# Redesigning an antibody Fv against a Komagataeibacter histidine kinase

Target, a histidine kinase from Komagataeibacter: MLSDNVNATPLPHHNRMIFMTSPARDSADTTDDRLRRHIHDIRGHLSPAMLRADSLALSRDERTRQAARDILAALDAATGELSAMRQLLAARKS

Starting antibody Fv (VH and VL): VH: QVQLVQSGAEVKKPGSSVKVSCKASGYTLDDRAIHWVRQAPGQGLEWMGWIIKVLEMSQYNEKFKGRVTITADKSTSTAYMELSSLRSEDTAVYYCARPGEGRLYWGQGTTVTVSS VL: DIQMTQSPSSLSASVGDRVTITCKASQNIGFHLAWYQQKPGKAPKSLISSADNLDSGVPSRFSGSGSGTDFTLTISSLQPEDFATYFCQQLNSDHWTFGQGTKVEIK

Computed backbone of the complex, before any changes:
């Protein structure tokens, strides 16, 4: 699949300008695999925020509950974008 | 109104596994964290872990490392807790709990008895 | 993990007494603390969330206060139905932790 190397810039090496794929990347470390790992890592960063917002939602204070709802809505939106990114990667077969 | 309904009581032998279910109903946000907590007879409450299905993330109390698995099925709004390699000290009431506005919602509890 | 320490472990009081139970967190948890009542053979019942938010249906004789590390549950006039064990819980971190419980007995 050719779509994952949109900007083929040469790797820095002392006097070389030719871009070439490293053998160390040939087994399981594609650009798509790196993106999947970033999606996983971002989801991991979102989880403590969601748990904290869950705790804020327990307040009797309506302003605090509204802030919790707003945070949860933003987290839901971010989660949706990450899921869409996963679906695009699954469709790429790379 | 959110309700959490758990599966029925279980009697298990040491070395076996148990899988407890927790079905959420009455709310549209099914992808909030689901926590599992247990209480051994005469003892306090002990947190086991959580799952946030929409993030595909979970975390477990290290005390149970390797023996507990928490899963969820979004289509049925059901969470599961599986505890393997059961020991007599795993005899307890197991609860699921879910945050809501103004309060936590608790399941009714599932008694698991581990005996020879 | 954040340690939650309750005092006392148990107490005896008469109907009508003012009862105070304390809960101390090992580190600052802001207001992210809940109180529960548990009667024998029953699931825990939520009383108070966010340190001072009385749950709906809970009698007004129950109140909570505190923030940071020191929290108090107060029953202003103890009733016979208040015989139970009471637990605090922190929700400030990814891991929930609970106090060991305070058993309240009616003299």
């Amino acid at each position: 699949m050719l779509s994952d190397n949109v900007n083929a810039t040469p790797l820095p090496h002392h006097n070389r300008m030719i871009f070439m794929t490293s053998p160390a990347r040939d087994s399981a470390d594609t650009t798509d695999d790196r993106l999947r790992r970033h999606i996983h890592d971002i989801r991991g960063h979102l989880s403590p925020a969601m748990l904290r917002a869950d705790s804020l939602a327990l307040s009797r204070d309506e302003r605090t509950r509204q802030a919790a709802r707003d945070i949860l809505a933003a987290l839901d939106a971010a989660t949706g974008e990450l899921s869409a990114m996963r679906q695009l990667l699954a469709a790429r077969k790379s | 109104q959110v309700q959490l309904v758990q599966s029925g009581a279980e009697v298990k032998k040491p070395g076996s596994s148990v899988k407890v279910s927790c079905k959420a109903s009455g709310y549209t946000l099914d992808d909030r964290a689901i926590h599992w907590v247990r209480q051994a007879p005469g003892q306090g409450l002990e947190w086991m872990g959580w799952i946030i299905k929409v993030l595909e993330m979970s975390q477990y109390n290290e005390k149970f490392k390797g023996r507990v698995t928490i899963t969820a099925d979004k289509s049925t709004s059901t969470a599961y807790m599986e505890l393997s390699s059961l020991r007599s000290e795993d005899t307890a009431v197991y609860y699921c709990a879910r945050p809501g506005e103004g309060r936590l919602y608790w399941g009714q509890g599932t008694t698991v008895t581990v005996s020879s | 993990d954040i340690q939650m320490t309750q005092s006392p472990s148990s107490l005896s009081a008469s109907v009508g007494d003012r009862v105070t139970i304390t809960c101390k967190a090992s580190q600052n948890i802001g207001f992210h603390l809940a109180w529960y009542q548990q009667k024998p053979g029953k699931a825990p019942k939520s009383l108070i969330s966010s340190a001072d938010n009385l749950d709906s249906g809970v009698p007004s004789r129950f109140s909570g206060s505190g923030s940071g590390t020191d929290f108090t549950l107060t029953i202003s006039s103890l009733q016979p139905e208040d015989f139970a064990t009471y637990f605090c819980q922190q929700l400030n971190s990814d891991h929930w932790t609970f106090g060991q419980g305070t058993k309240v007995e009616i003299k």

The structures are predicted, and the shifts in binding were computed by a model that scores those predicted interfaces; nothing here was measured. Residues are numbered sequentially along each chain, not by an antibody scheme.

## VL loops and the tip of VH CDR3

The first mutant combined VH L104S in CDR3 with VL L54A in CDR2 and VL D94Y in CDR3. Computed binding went down, so the starting design remained the template. VH L104 had only grazed the target's L58, and S104 did the same. VL L54 had no steady partner, while A54 lightly touched R60. VL Y94 kept D94's contact with L51 and added P48, but VL S50 lost its hydrogen bond to the backbone of S59. That loss may have outweighed the added tyrosine contact, though the three replacements can't be separated.

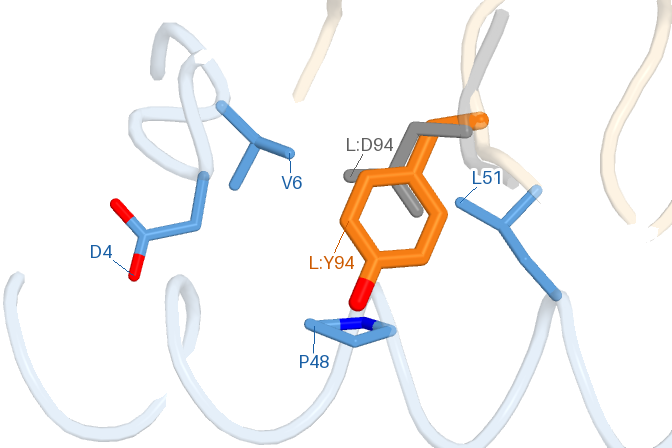
VL D94Y, with the old side chain in gray, the new one in orange and the target's D4, V6, P48 and L51 in blue. These views use one predicted model apiece and draw its polar contacts as dashes; the text goes by what most predictions agree on, which may be fewer bonds.

Two VL replacements came next: H32D in CDR1 and H95T in CDR3. The calculation favored the pair, which became the new template. H32 had hydrogen-bonded to the target's S55 and packed against S55 and L56; D32 made only slight contact with S55. Neither H95 nor T95 had a steady partner. Elsewhere, VL S50 settled against L58, and the backbones of VL L91 and S93 gained hydrogen bonds to R52, while VL F31 lost L56 and S50 lost its bond to S59. The direct contacts at position 32 don't explain the gain. A negative charge in the neighborhood of R52 may help, although no salt bridge between them was modelled here.

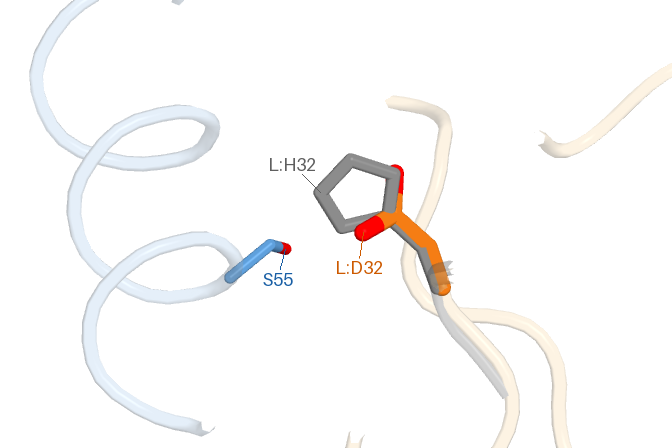
VL H32D beside the target's S55.

VH E101D and L104M, both in CDR3, were then joined by VL F31K in CDR1. Computed binding barely moved, and the template was kept. E101 had packed on the target's R69 and formed a salt bridge with it; the shorter D101 gave up the packing but bridged both R65 and R69. M104 brushed L58 much as L104 had, and position 31 of VL had no steady contact before or after. VL N53 gained a hydrogen bond to the backbone of S59 as VL S49 lost one to the backbone of L58. Preserving the negative charge opposite the arginines probably helped hold the result level.

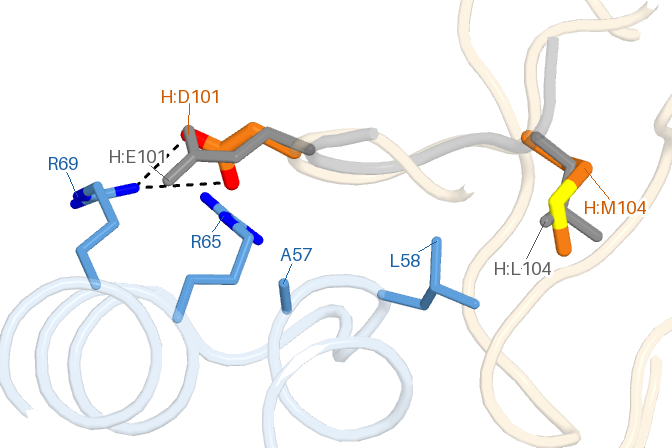
VH E101D and L104M near the target's A57, L58, R65 and R69.

## VH CDR2 and CDR1 along the helices

This mutant carried VH L55R in CDR2, VH E101R in CDR3 and VL S93V in CDR3. Computed binding fell sharply, leaving the template unchanged. In the template, L55 lay against R43, L46, S47, M50 and T79, E101 held R69, and the backbone of VL S93 hydrogen-bonded to R52. The model could not place the mutant reliably, so its new contacts can't be read. Charge offers a likely reason: R55 would sit near R43, and R101 would face R69, setting positive against positive at both places.

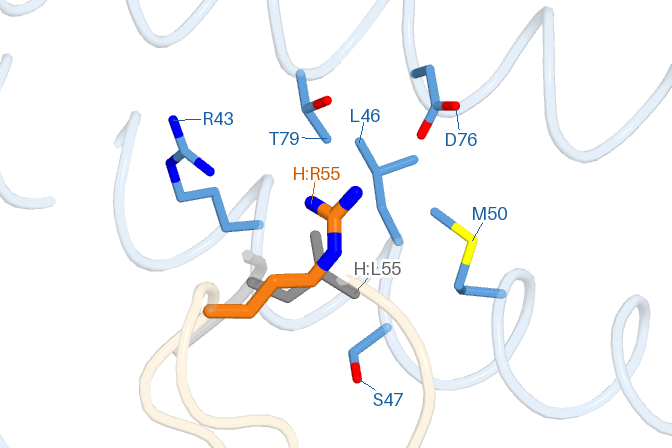
VH L55R among the target's R43, L46, S47, M50, D76 and T79.

Three VH replacements were made together: D31K in CDR1, V54M in CDR2 and L104M in CDR3. Computed binding went up, and this mutant became the template. K31 touched M50 and D76 only lightly, as D31 had, and M54 kept V54's packing on T79. M104 now packed on L58, where L104 had just grazed it, and VH P99 reached L58 too. In exchange, VH R32 lost its salt bridge with D54, and VH I52 lost L51. One plausible contribution is the reversed charge at position 31, which put a positive side chain near D76 in place of a negative one. The individual shares remain unknown.

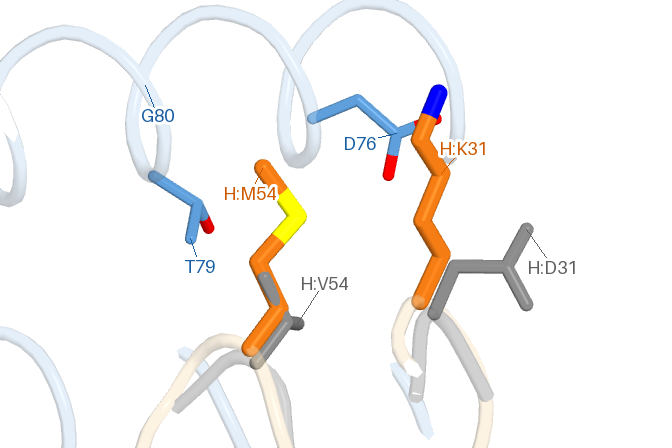
VH V54M and D31K near the target's D76, T79 and G80.

## VL CDR2 and the ends of the VL loops

VH K31R in CDR1 was combined with VL D52N in CDR2 and VL D94I in CDR3. The calculation disfavored the set, and the template stood. R31 repeated K31's light contacts with M50 and D76, and I94 kept D94's packing on P48 and L51. The clearer change was at VL position 52: D52 had packed on R60 and formed a salt bridge with it, whereas N52 only skimmed it. Asparagine has no charge to pair with arginine, a likely cost. VH M57 gained contact with H40, and VL D32 gained a salt bridge with R52, but VL S50 came away from L58.

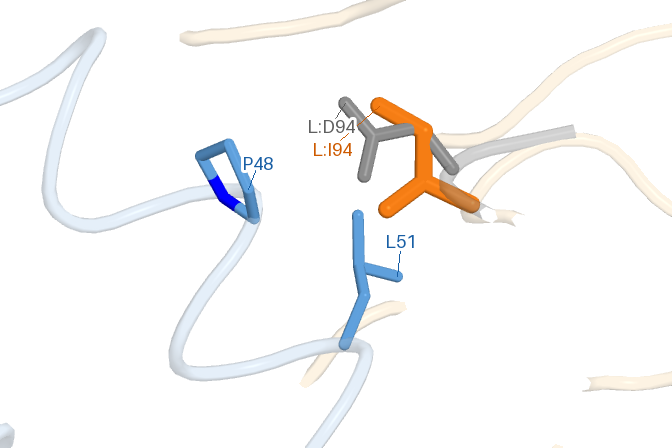
VL D94I against the target's P48 and L51.

The next set held VH E101D in CDR3, VL D32F in CDR1 and VL D94T in CDR3. Computed binding dropped, and the template was retained. D101 again traded packing on R69 for salt bridges with R65 and R69, and T94 still packed on P48 and L51. F32 packed on R52, S55 and L56, far more contact than D32's light touch on S55. VL N92 also gained a hydrogen bond to R52. Yet VH M104 and VL S50 both lost L58. The phenylalanine's extra contact may not have made up for losing that packing and the negative charge near R52.

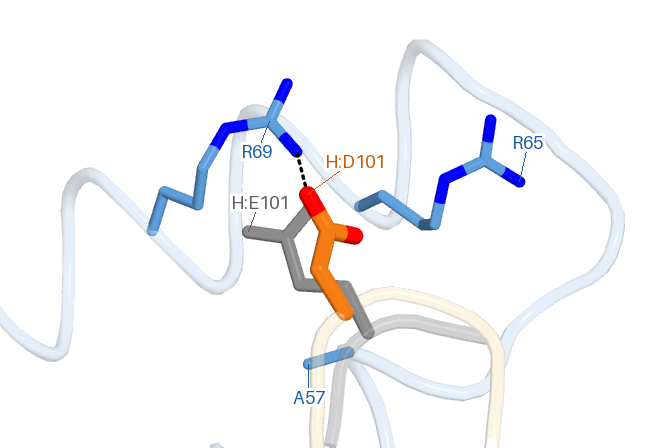
VH E101D near the target's A57, R65 and R69.

## The hydrophobic center and the VH CDR3 turn

VH I52M in CDR2 was tried with VL S50A in CDR2 and VL L91S in CDR3. This trio lowered computed binding, and the template stayed in place. M52 kept I52's packing on S47 and M50 and added L51; A50 still packed on L58; S91 kept the backbone hydrogen bond to S55 and gained another bond to that residue. The whole pose shifted, however. VH K31 now bridged D76, VH R32 moved from D76 to D54, VH L55 lost R43, and VH P99 lost L58. The local contacts look intact or richer, so they don't explain the drop.

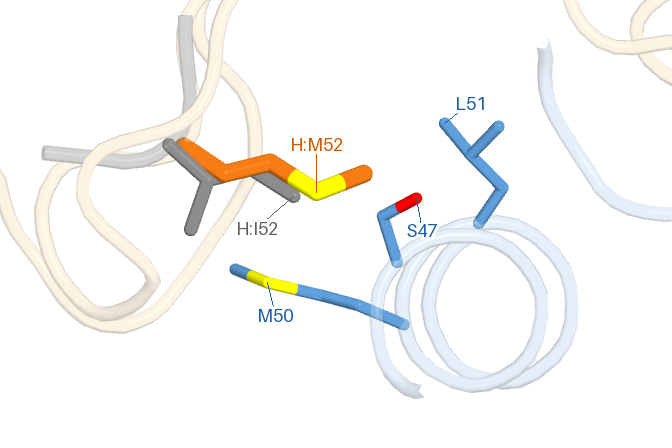
VH I52M beside the target's S47, M50 and L51.

VH K31R in CDR1 and VH P99R in CDR3 formed a pair. Computed binding fell heavily, and the template was not replaced. R31 matched K31's slight contacts. P99 had packed on D54 and L58; R99 kept both, added A57, and gained a salt bridge with D54 and a hydrogen bond to its backbone. Meanwhile VH E101 lost its packing and salt bridge with R69, and VH G102 lost its backbone-to-backbone hydrogen bond with A57. The new charge pair probably didn't repay those losses within the same loop.

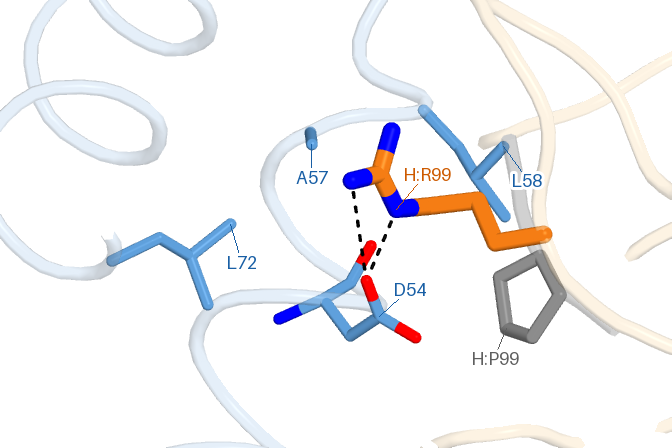
VH P99R near the target's D54, A57, L58 and L72.

This mutant had VH I52L in CDR2, VH G100E in CDR3 and VL D32F in CDR1. It was strongly disfavored by the calculation, and the template carried on. L52 packed on S47 and M50 just as I52 had. G100 had grazed A57 and L58, while E100 grazed only L58. F32 again packed on R52, S55 and L56, and again VH M104 and VL S50 lost L58. VH R32 gained a salt bridge with D54. Placing a charged glutamate beside greasy L58 is a possible cost, but the replacements weren't tested apart.

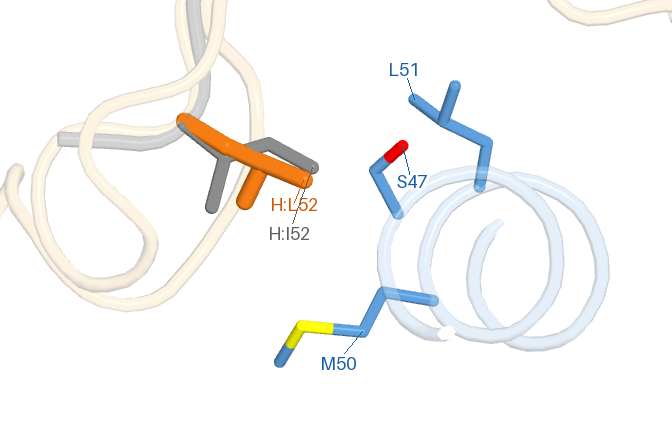
VH I52L beside the target's S47, M50 and L51.

VH K31V in CDR1 was paired with VL S50G in CDR2. Computed binding went down by a large margin, with the template unchanged. V31 packed on M50 and D76, which K31 had only touched, but G50 barely met L58, where S50 had packed. VH R32 swapped its salt bridge with D76 for one with D54, and VH I52 regained L51, while VH P99 and M104 both lost L58. Valine brings no positive charge to D76, which may matter more than its closer packing.

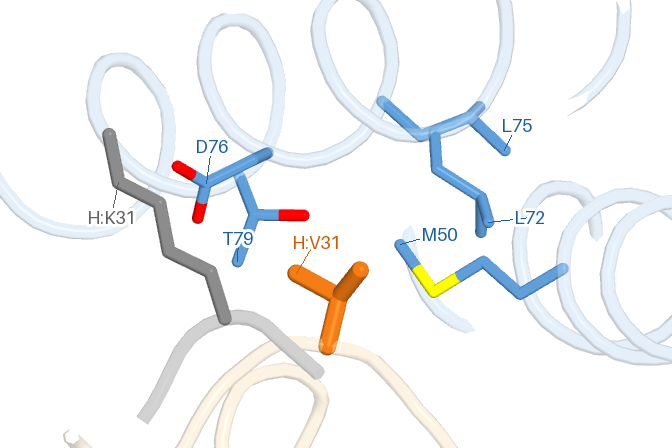
VH K31V near the target's M50, L72, L75, D76 and T79.

VH W50F in CDR2, VH R103Q in CDR3 and VL S50V in CDR2 made up another set. The calculation marked it down severely, so the template was kept. W50 had packed on S47 and L51; F50 held only L51. Q103 grazed L58 as R103 had, and V50 still packed there. VL D32 gained a salt bridge with R52, but VH M104 lost L58, VL S49 lost its hydrogen bond to the L58 backbone, and VL N53 lost its packing on S59. Phenylalanine is smaller than tryptophan, so reduced coverage is one plausible reason.

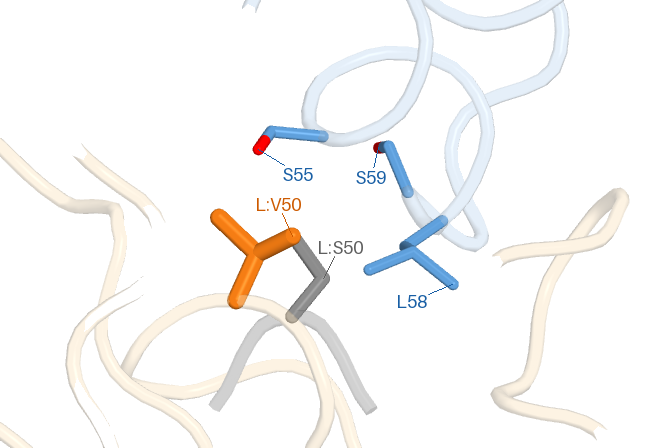
VL S50V near the target's S55, L58 and S59.

## The outer contacts of both chains

VH M57Q and VL N53V, each in CDR2 of its chain, were tested together. Computed binding sank far below the template's, and neither was adopted. Q57 kept M57's packing on R43 and G44 and added S47. N53 had hydrogen-bonded to the backbone of L58 and packed on S59 and R60; V53 kept only R60. VL S49 also lost its bond to the L58 backbone, and VH M104 and VL S50 lost their packing on L58. Valine's side chain cannot form hydrogen bonds, which probably contributed.

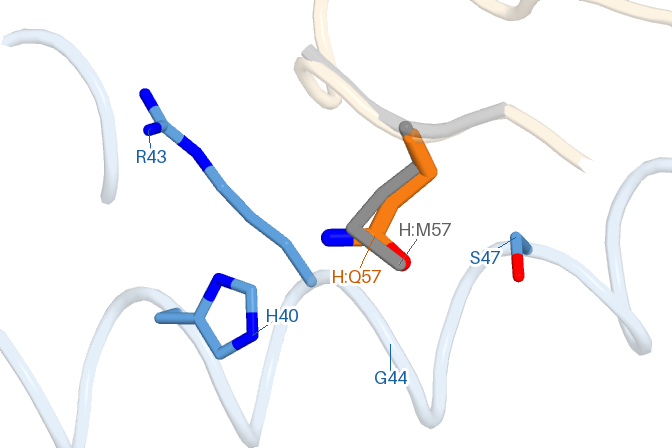
VH M57Q near the target's H40, R43, G44 and S47.

Two VL replacements, D32L in CDR1 and L91I in CDR3, were made at once. Computed binding declined, and the template held. L32 packed on R52 and S55, where D32 had made only light contact with S55. I91 kept L91's backbone hydrogen bond to S55 and added packing. Against that, VH M104 lost L58, VL S49 lost its bond to the L58 backbone, and VL D94 lost P48. As with phenylalanine, leucine increased contact at position 32 but removed the negative charge near R52, a possible penalty.

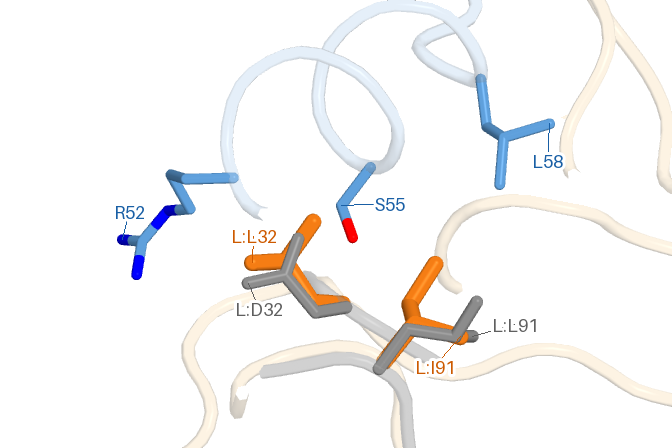
VL L91I and D32L near the target's R52, S55 and L58.

VH R103K and VL N92M, both in CDR3, formed this mutant. Computed binding dropped steeply, and the template was left as it was. K103 grazed L58 just as R103 had. At VL position 92, the asparagine's backbone had hydrogen-bonded to R52, while M92 only touched that residue. VH M104 also lost L58. Losing the polar link to R52 is a likely part of the cost, though the two replacements were not separated.

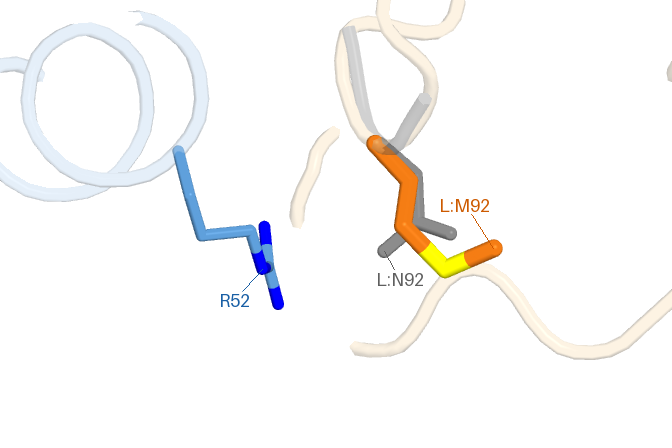
VL N92M beside the target's R52.

The best design overall therefore carries VH D31K, V54M and L104M with VL H32D and H95T, and its computed binding is far better than the start's: VH: QVQLVQSGAEVKKPGSSVKVSCKASGYTLDKRAIHWVRQAPGQGLEWMGWIIKMLEMSQYNEKFKGRVTITADKSTSTAYMELSSLRSEDTAVYYCARPGEGRMYWGQGTTVTVSS VL: DIQMTQSPSSLSASVGDRVTITCKASQNIGFDLAWYQQKPGKAPKSLISSADNLDSGVPSRFSGSGSGTDFTLTISSLQPEDFATYFCQQLNSDTWTFGQGTKVEIK

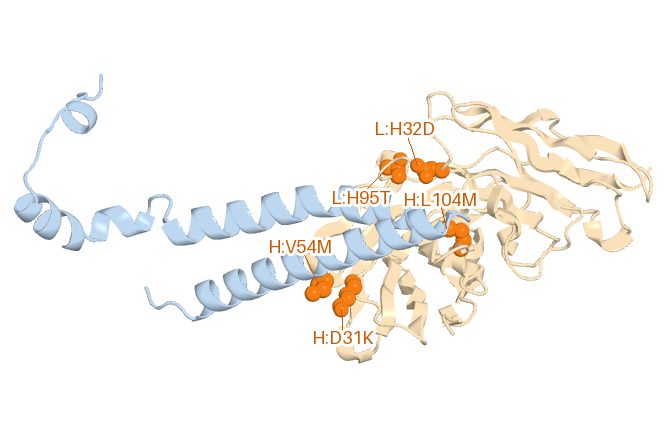
The whole final complex, with the target in pale blue, the binder in pale orange and the side chains that differ from the start as orange spheres.

## What this target wants from a binder

The predictions favor a greasy center in VH CDR2. W50, I52 and L55 cover S47, M50 and L51, with M54 on T79. Phenylalanine at 50, methionine or leucine at 52, and arginine at 55 all appeared in disfavored mutants, though never alone.

Around that center, charge should complement the target. An acid at VH 101 suits R69: aspartate was tolerated in one mutant, while arginine came with a collapse in computed binding. VH E56 pairs with R43 and was never varied. Near D76, VH R32 and a basic residue at VH 31 look suitable; lysine is the best supported. VL D52 pairs with R60, and VL D32 outperformed phenylalanine and leucine in the combinations tried, despite their greater contact.

L58 calls for a mix: packing from VH P99, VH M104 and VL S50, plus side-chain hydrogen bonds to its backbone from VL S49 and N53. Many disfavored mutants lost part of this cluster. The predictions also favor keeping VH G100 small and VL N92 polar.

What to avoid is positive charge facing R43 or R69, and trading an established network for one new contact. Because replacements were always tested in groups, these are leads to check one at a time, not settled rules.